# Mutational Analysis of a Nanobody Interface with GroES

The starting design was a 126-residue nanobody with no well-defined modelled position on its target, the bacterial co-chaperonin GroES. All structures and binding effects described here were computed, and none was measured.

Target sequence: MKVRPLGSRLLIKPITEEKRTEGGIVLPDTAKEKPMKAEVIAVGNIEDSDIEINVGDKVIFSKYSGTEIKIEDEDYIIIDLDDILAKIED

Starting nanobody: QVQLQESGGGLVQAGGSLRLSCAASGNISSILAIGWYRQAPGKERELVASINVFGGIIYADSVKGRFTISRDNAKNTVYLQMNSLKPEDTAVYYCAAFLLSSDGPGLRDAESYDYWGQGTQVTVSS

The two are predicted to dock like this:
């Protein structure tokens, strides 16, 4: 299956996080959706943006943002650039 | 299972060119990306270039503008065209497969690639 994001959209692969020790990530008391990390797999046509996002970059997004799709039984997400919360810098 | 076979390495003078090939066989539909890594003596493997099935490409900064990665889907083969070679490019070059199911740190991390070829030596003389 070929997937090509259209417009200002990205194809991302969610990154599985291990639980952290106390002092790291704490489960939400209010059942609020936690931000998630992903790797950028494909980039659509991003115009007039001050933010440079490239294949291979790591990003943070809100869970349930974008549209989940399955590729060979693995979960990927198509998401609008506006729903990306942050780019993780080296 | 995925099997990868490199070819095209050799000895070349500085400023010259080589084209490496990585032929993939086995469970091809499980592959998200094929990456080229290189390892010089006494150094860790480093990403040179990667191409994924959706057309996304990564290049290391040290090779941008000199190397080109491409894919021939009919032959299940990924190529690395290496131009303007420098002695610093001397290394064993490995191709590696990153699976759709991979749970590792990412495309720029060698630990995330599940299958590796045996490597091909590239030597650039000054």
């Amino acid at each position: 299956m070929k997937v090509r994001p259209l417009g200002s959209r990205l194809l991302i692969k969610p990154i599985t996080e291990e639980k952290r020790t106390e002092g790291g990530i704490v489960l939400p008391d209010t059942a609020k959706e936690k931000p998630m990390k992903a790797e950028v797999i494909a980039v659509g046509n991003i115009e007039d943006s001050d933010i440079e996002i490239n294949v291979g970059d790591k990003v943070i997004f809100s869970k349930y943002s974008g549209t989940e799709i399955k590729i060979e039984d693995e979960d990927y997400i198509i998401i609008d650039l506006d729903d990306i919360l942050a780019k993780i810098e080296d | 299972q995925v099997q990868l076979q490199e070819s095209g390495g050799g000895l070349v003078q500085a400023g010259g060119s080589l084209r490496l090939s990585c032929a993939a066989s086995g469970n091809i539909s499980s592959i998200l990306a094929i990456g080229w890594y290189r390892q010089a003596p006494g150094k860790e493997r480093e990403l040179v270039a990667s191409i994924n099935v959706f057309g996304g490409i990564i290049y290391a900064d040290s090779v941008k503008g000199r190397f080109t990665i491409s894919r021939d889907n009919a032959k299940n083969t990924v190529y690395l065209q290496m131009n303007s070679l420098k002695p610093e490019d001397t290394a064993v070059y490995y191709c590696a497969a990153f699976l759709l199911s991979s749970d590792g740190p990412g495309l720029r991390d060698a630990e995330s690639y599940d299958y590796w070829g045996q490597g091909t030596q590239v030597t650039v003389s000054s």

Residues are numbered sequentially along each chain, without an antibody numbering scheme. Mutations always belonged to the nanobody, mostly or wholly within its binding loops, CDR1 to CDR3. Each variant was made from and compared with the parent, the best design up to that point.

## CDR1 and CDR2

The first variant changed isoleucine 57 to methionine and isoleucine 58 to tyrosine in CDR2, where no contacts could yet be assigned. The predicted effect was negative. The nanobody still had no settled position, so contacts offered no explanation.

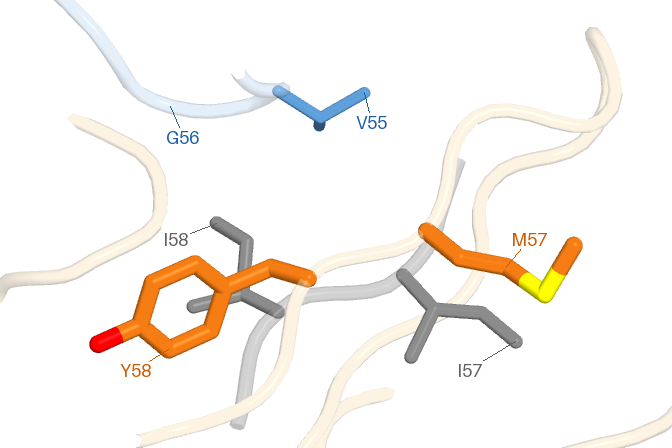
Isoleucine 57 to methionine and isoleucine 58 to tyrosine near target Val55 and Gly56, with old side chains gray, new ones orange and target residues blue. Each close-up shows one of several predicted models, with close polar atoms joined by dashes; the text goes by what most predictions agree on, which may be fewer bonds.

In CDR1, serine 29 to arginine replaced a small polar residue that likewise had no assignable partner. This mutation was expected to help, and the variant became the parent. The nanobody now adopted a defined pose, with Arg29 forming a salt bridge to Glu72 in a target loop. The long, positive side chain probably supplied an anchor that serine could not.

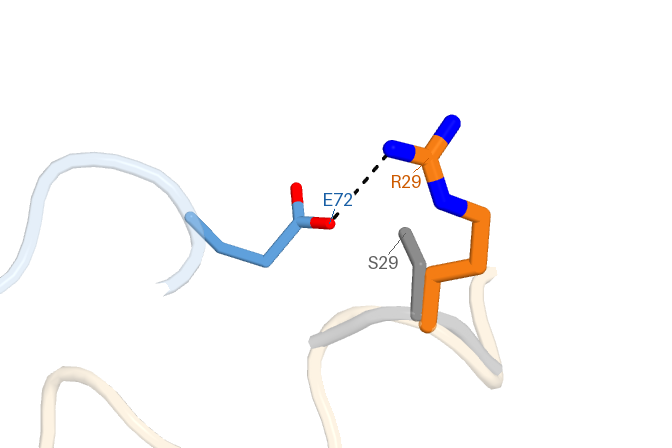
Serine 29 to arginine, with target Glu72.

## The hydrophobic patch and the CDR3 contacts

Phenylalanine 54 to leucine was combined with leucine 100 to methionine. Phe54, in CDR2, had rested against target Lys2, Val3, Leu11, Ile41 and Ile71, a largely hydrophobic patch. Leu100, in CDR3, had lain against target Ile71, Glu72 and Tyr76, its backbone hydrogen-bonding to Lys13 and Tyr76. The predicted effect was strongly negative, and the pose was lost. Leucine may have filled the patch less well than a flat ring, although methionine could also have been responsible.

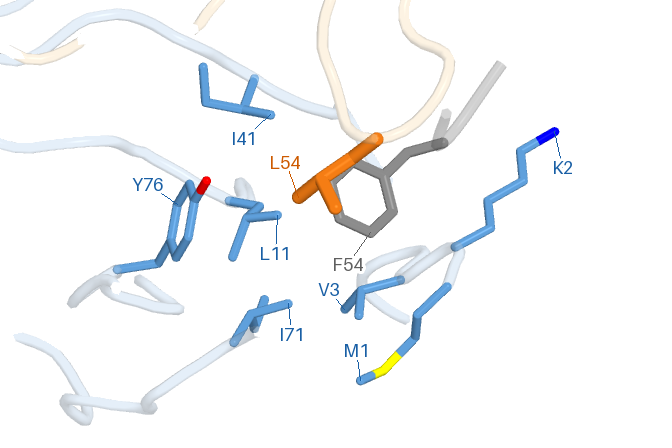
Phenylalanine 54 to leucine, with target Val3, Leu11, Ile41 and Ile71.

Another variant paired phenylalanine 54 to histidine, at the same patch, with isoleucine 58 to tyrosine, whose original side chain met target Val55 and Gly56. Together they were expected to hurt considerably. No reliable placement remained, perhaps because two hydrophobic contacts had been altered at once.

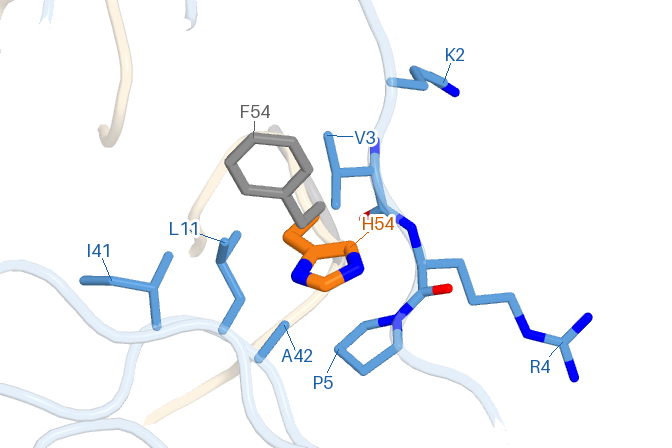
Phenylalanine 54 to histidine, overlaid on the parent's pose near target Val3, Leu11 and Ile41.

Within CDR3, leucine 100 to histidine came with serine 101 to tyrosine, leucine 107 to methionine and arginine 108 to leucine. Besides the Leu100 contacts, Ser101 had met target Glu74, Leu107 had touched and backbone-bonded to Glu39, and Arg108 had grazed Glu39, Val55 and Gly56. A large negative effect was predicted. The pose disappeared, and no single mutation could be blamed.

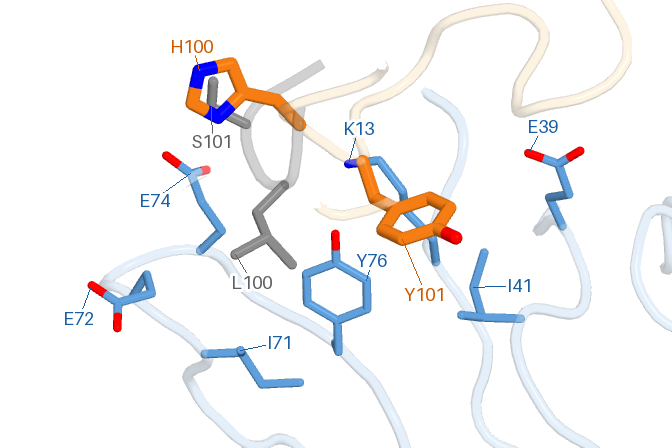
Leucine 100 to histidine and serine 101 to tyrosine, overlaid on the parent's pose near target Ile71, Glu72, Glu74 and Tyr76.

Phenylalanine 54 to histidine was next joined by phenylalanine 98 to arginine, serine 101 to lysine and aspartate 103 to threonine. Phe54 had occupied the patch, Phe98 had leaned on target Lys13, Ser101 had met Glu74, and Asp103 had lacked a steady partner. The predicted effect was positive, and all four were carried forward.

His54 stayed in the patch and hydrogen-bonded to target Tyr76 and the Val3 backbone, while Arg98 formed a salt bridge with Glu39. Lys101 only brushed Glu74, and Thr103 remained free. Elsewhere, Arg108 bonded to the target's Val55 backbone, Leu32 loosened from Ile41, and Leu100 gave up Lys13 and Ile71 while gaining Glu74. The new salt bridge may have accounted for the gain, but since histidine had also appeared in a losing variant, its own contribution was uncertain.

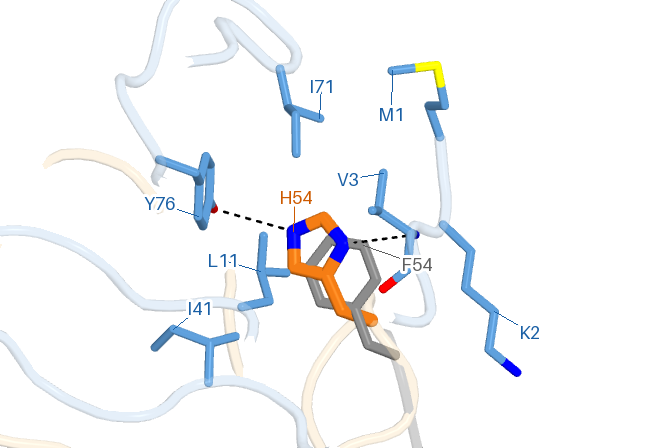
Phenylalanine 54 to histidine, with target Val3, Leu11, Ile41, Ile71 and Tyr76.

Histidine 54 to methionine was then combined with leucine 32 to serine, isoleucine 57 to threonine and glycine 106 to leucine. His54 had been seated in the patch, whereas the others had only skimmed target Tyr76, Val55 and Glu39, respectively. This set was expected to hurt badly, and it left no defined pose. Removal of the ring and its hydrogen bonds was a plausible, though unisolated, cause.

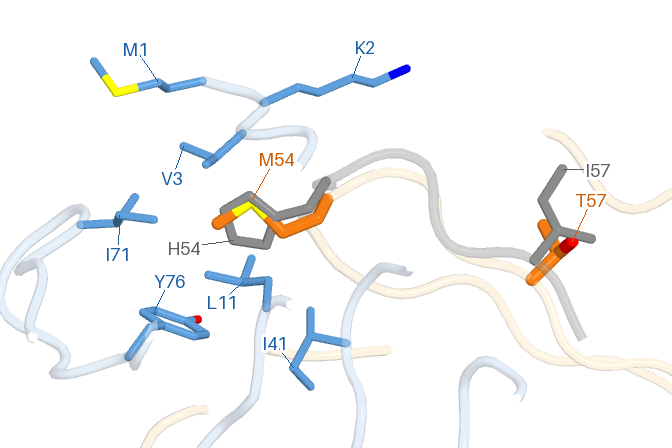
Histidine 54 to methionine and isoleucine 57 to threonine, with target Val3, Leu11, Ile41 and Ile71.

## The flanks of the patch

Isoleucine 58 to phenylalanine and leucine 107 to histidine altered residues lying against target Val55 and Gly56 and against Glu39, respectively. The predicted effect was sharply negative, with no dependable pose. Leucine's backbone bond to Glu39 did not require a particular side chain, so the changed shape or polarity at either position may have been responsible.

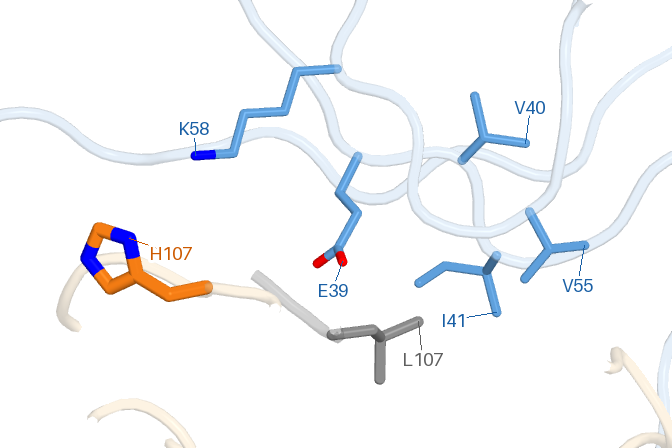
Leucine 107 to histidine, overlaid on the parent's pose near target Glu39, Ile41, Val55 and Lys58.

Isoleucine 58 to tyrosine, again beside target Val55 and Gly56, was paired with leucine 100 to tyrosine, where leucine now rested on Glu74. The pair was expected to help and entered the parent. Tyr100 spread across target Ile71, Glu72 and Tyr76, while Tyr58 only grazed Val55. His54 exchanged its Tyr76 contacts for Lys2, Leu107 shifted its packing from Glu39 to Gly56, and Arg29 settled against Glu72. The broad ring at 100 seemed the likelier contributor, given that Tyr58 touched little and had featured in two losing variants.

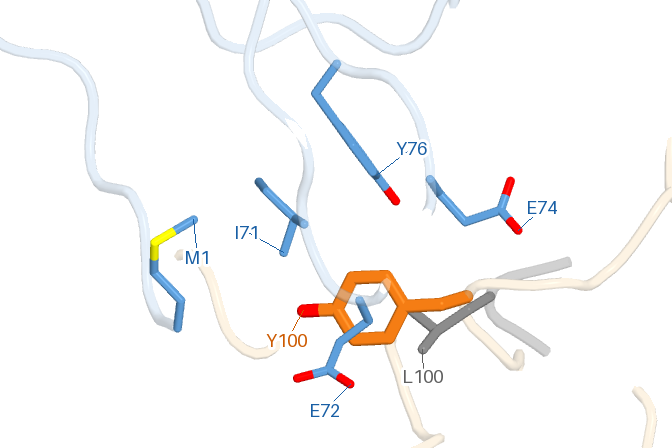
Leucine 100 to tyrosine, with target Ile71, Glu72, Glu74 and Tyr76.

Serine 102 to asparagine changed a CDR3 residue without a lasting target contact. The predicted effect was negligible, and serine was retained. Asparagine found no partner either, consistent with a position outside the interface.

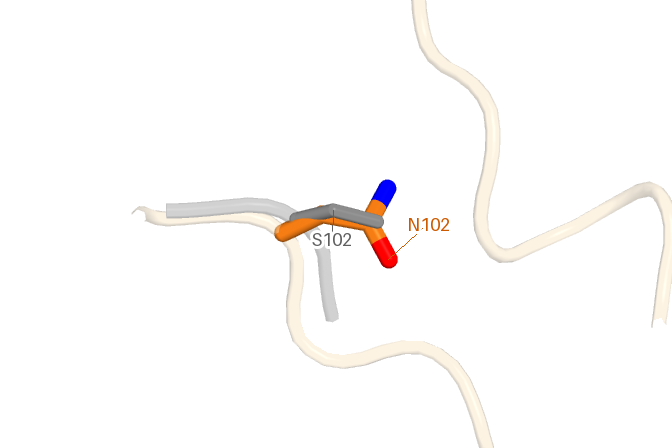
Serine 102 to asparagine, with no target residue close enough to be drawn.

Valine 53 to aspartate accompanied arginine 108 to lysine. Val53 had lightly touched target Lys2, and Arg108 had brushed Val55, Gly56 and Asp57. Their predicted effect was positive, so both were kept. Asp53 still only grazed Lys2, Lys108 had no steady partner, and Arg29 lost its packing against Glu72 while keeping the salt bridge. Attraction between Asp53 and Lys2 was conceivable, but the contacts did not explain the gain.

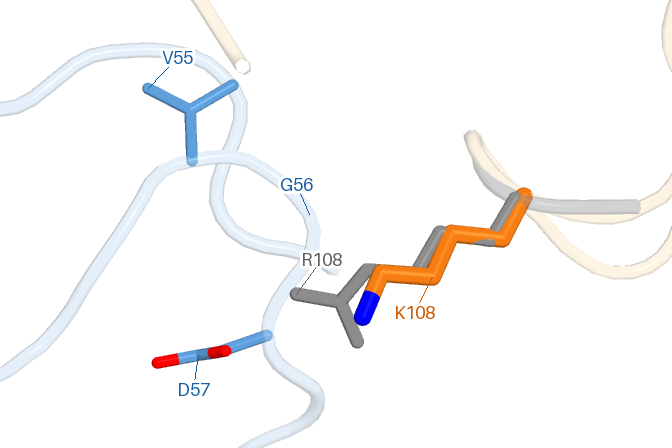
Arginine 108 to lysine, with target Val55, Gly56 and Asp57.

## Backbone hydrogen bonds and the CDR3 loop

One variant combined asparagine 52 to isoleucine, histidine 54 to glutamine, threonine 103 to tyrosine and proline 105 to tryptophan. Asn52 had hydrogen-bonded to the target's Ile41 backbone, His54 had filled the patch, Thr103 had been free, and the Pro105 backbone had bonded to target Lys58. The combination was expected to hurt greatly, and no stable placement emerged. Isoleucine's side chain cannot hydrogen-bond and glutamine has no ring, so either may have contributed.

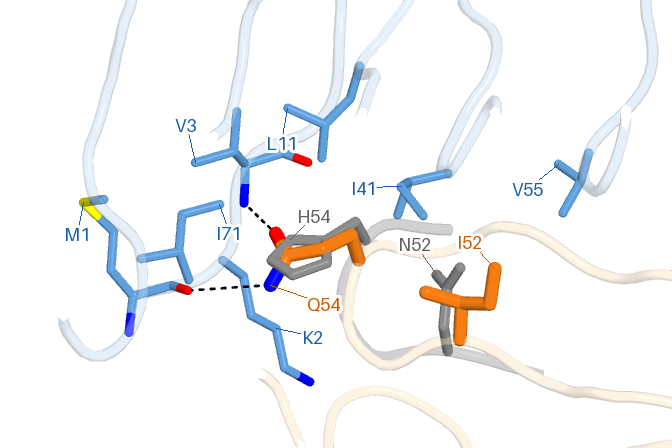
Asparagine 52 to isoleucine and histidine 54 to glutamine, with target Val3, Leu11, Ile41 and Val55.

Asparagine 52 to histidine, arginine 98 to threonine, tyrosine 100 to proline and proline 105 to glycine were introduced together. The original residues had engaged the target's Ile41 backbone, Glu39, the surface around Tyr76, and Lys58, respectively. Here too the predicted effect was strongly negative and the pose vanished. Losing both a salt bridge and an aromatic contact probably removed too much support.

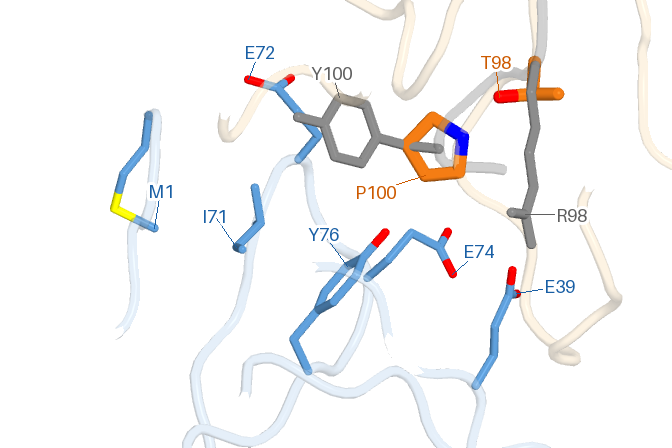
Arginine 98 to threonine and tyrosine 100 to proline, overlaid on the parent's pose near target Glu39, Ile71, Glu72 and Tyr76.

Proline 105 to serine, on its own, changed the residue whose backbone bonded to target Lys58. It was expected neither to help nor to hurt appreciably, and proline stayed. Serine preserved the bond, suggesting that the proline ring was dispensable.

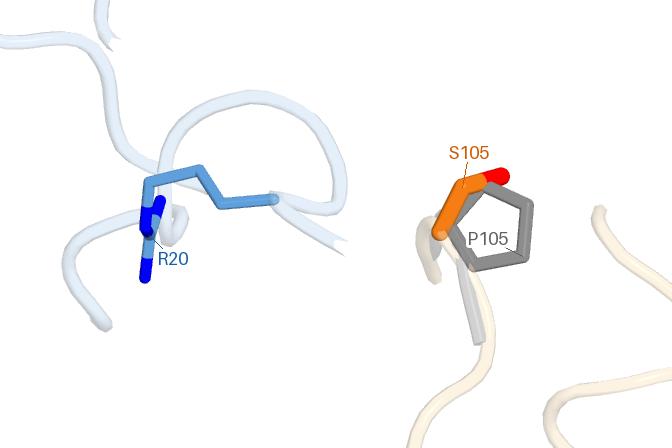
Proline 105 to serine, with target Arg20.

Proline 105 to glycine, at that same backbone contact, was paired with lysine 101 to alanine, where lysine had just reached target Glu74. A large negative effect was predicted, along with loss of the pose. Glycine may have made the loop too flexible, or the charge of Lys101 may have mattered more than its slight contact implied.

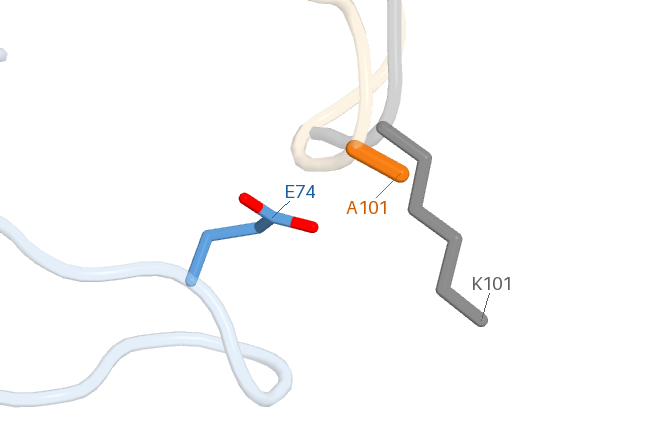
Lysine 101 to alanine, with target Glu74.

## In and around the hydrophobic patch

Histidine 54 to phenylalanine and tyrosine 100 to phenylalanine changed the ring bonded to the target's Val3 backbone and the ring covering Ile71, Glu72 and Tyr76. These mutations were expected to hurt. Phe54 remained in the patch without the hydrogen bond or the Lys2 contact, and Phe100 retained only Glu72. Although Asp53 gained a salt bridge to Lys2, polar groups on one or both rings apparently mattered more.

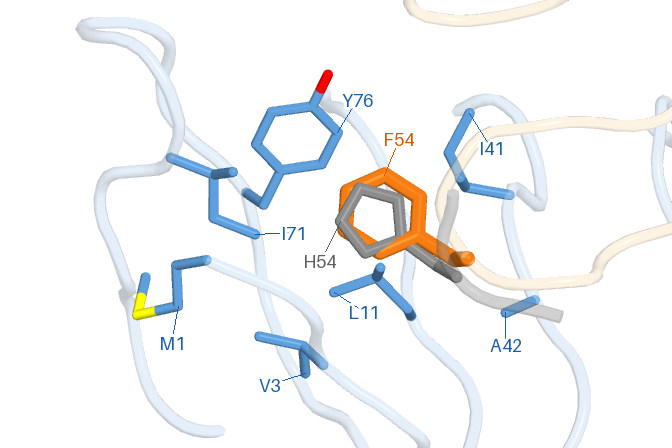
Histidine 54 to phenylalanine, with target Val3, Leu11, Ile41 and Ile71.

Leucine 32 to phenylalanine enlarged a CDR1 residue that had skimmed target Ile41 and Tyr76. The predicted effect was negative. Phe32 did pack against Ile41, so the contacts left the result unexplained, although crowding was possible.

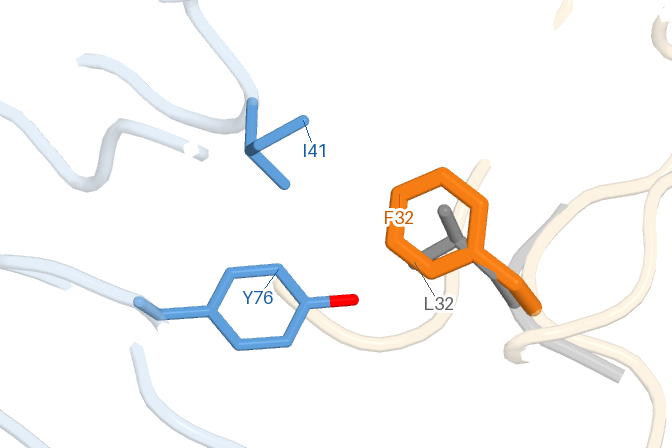
Leucine 32 to phenylalanine, with target Ile41 and Tyr76.

Glycine 56 to leucine was combined with proline 105 to isoleucine. The nanobody's Gly56 had lain close to target Ile41, Ala42 and Val55, and Pro105 had bonded to Lys58. The pair was expected to hurt severely and had no defined pose. There may have been no room for leucine, or the branched isoleucine may have distorted CDR3.

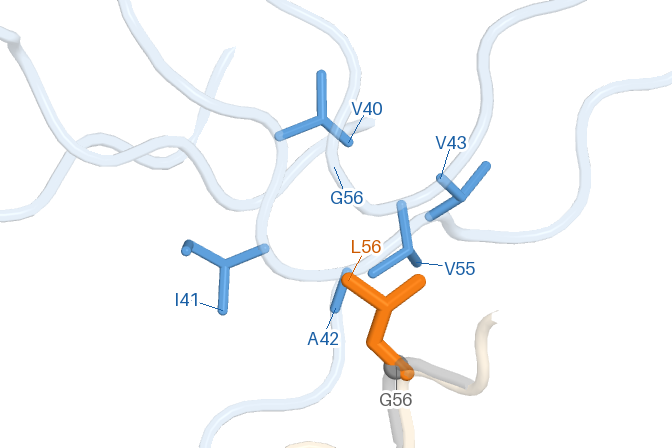
Glycine 56 to leucine, overlaid on the parent's pose near target Ile41, Ala42 and Val55.

## What the predictions favored on GroES

The best design was the parent established by valine 53 to aspartate and arginine 108 to lysine. It also carried Arg29, His54, Tyr58, Arg98, Tyr100, Lys101 and Thr103. It had a confidently modelled interface and was predicted to bind far better than the starting nanobody.

Final nanobody: QVQLQESGGGLVQAGGSLRLSCAASGNIRSILAIGWYRQAPGKERELVASINDHGGIYYADSVKGRFTISRDNAKNTVYLQMNSLKPEDTAVYYCAARLYKSTGPGLKDAESYDYWGQGTQVTVSS

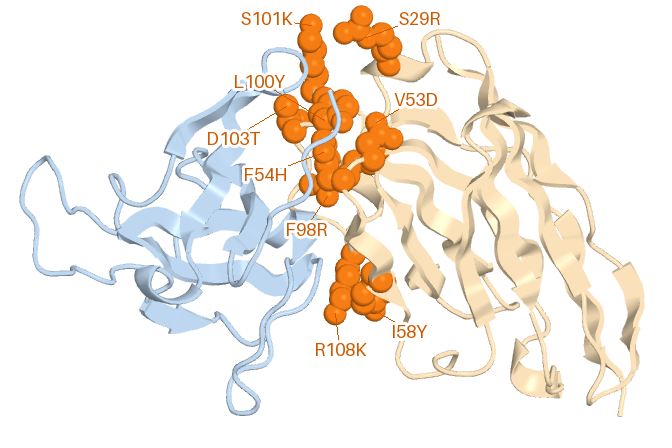
The final complex, with the target pale blue, the nanobody pale orange and side chains that differ from the start as orange spheres.

The predictions favored rings with polar groups, supported by positive charges. His54 occupied the target patch around Val3, Leu11, Ile41 and Ile71 while bonding to the Val3 backbone, and Tyr100 covered Ile71, Glu72 and Tyr76. Arg29 and Arg98 paired with target Glu72 and Glu39, and only Arg29 had its benefit shown in isolation. The small polar Asn52 bonded to the target's Ile41 backbone. The nanobody backbone reached target Lys58 from position 105, where proline or serine served, and Glu39 from Leu107, whose hydrophobic side chain lay against Val55 and Gly56.

The predictions disfavored phenylalanine at 32 and at 54 and 100 together. Variants with no ring at 54, a bulky residue at 56, or glycine or a large hydrophobic residue at 105 all lost their pose, though always alongside other mutations. Such evidence warranted caution, because His54 and Tyr58 failed together in an early parent yet both belonged to the best design.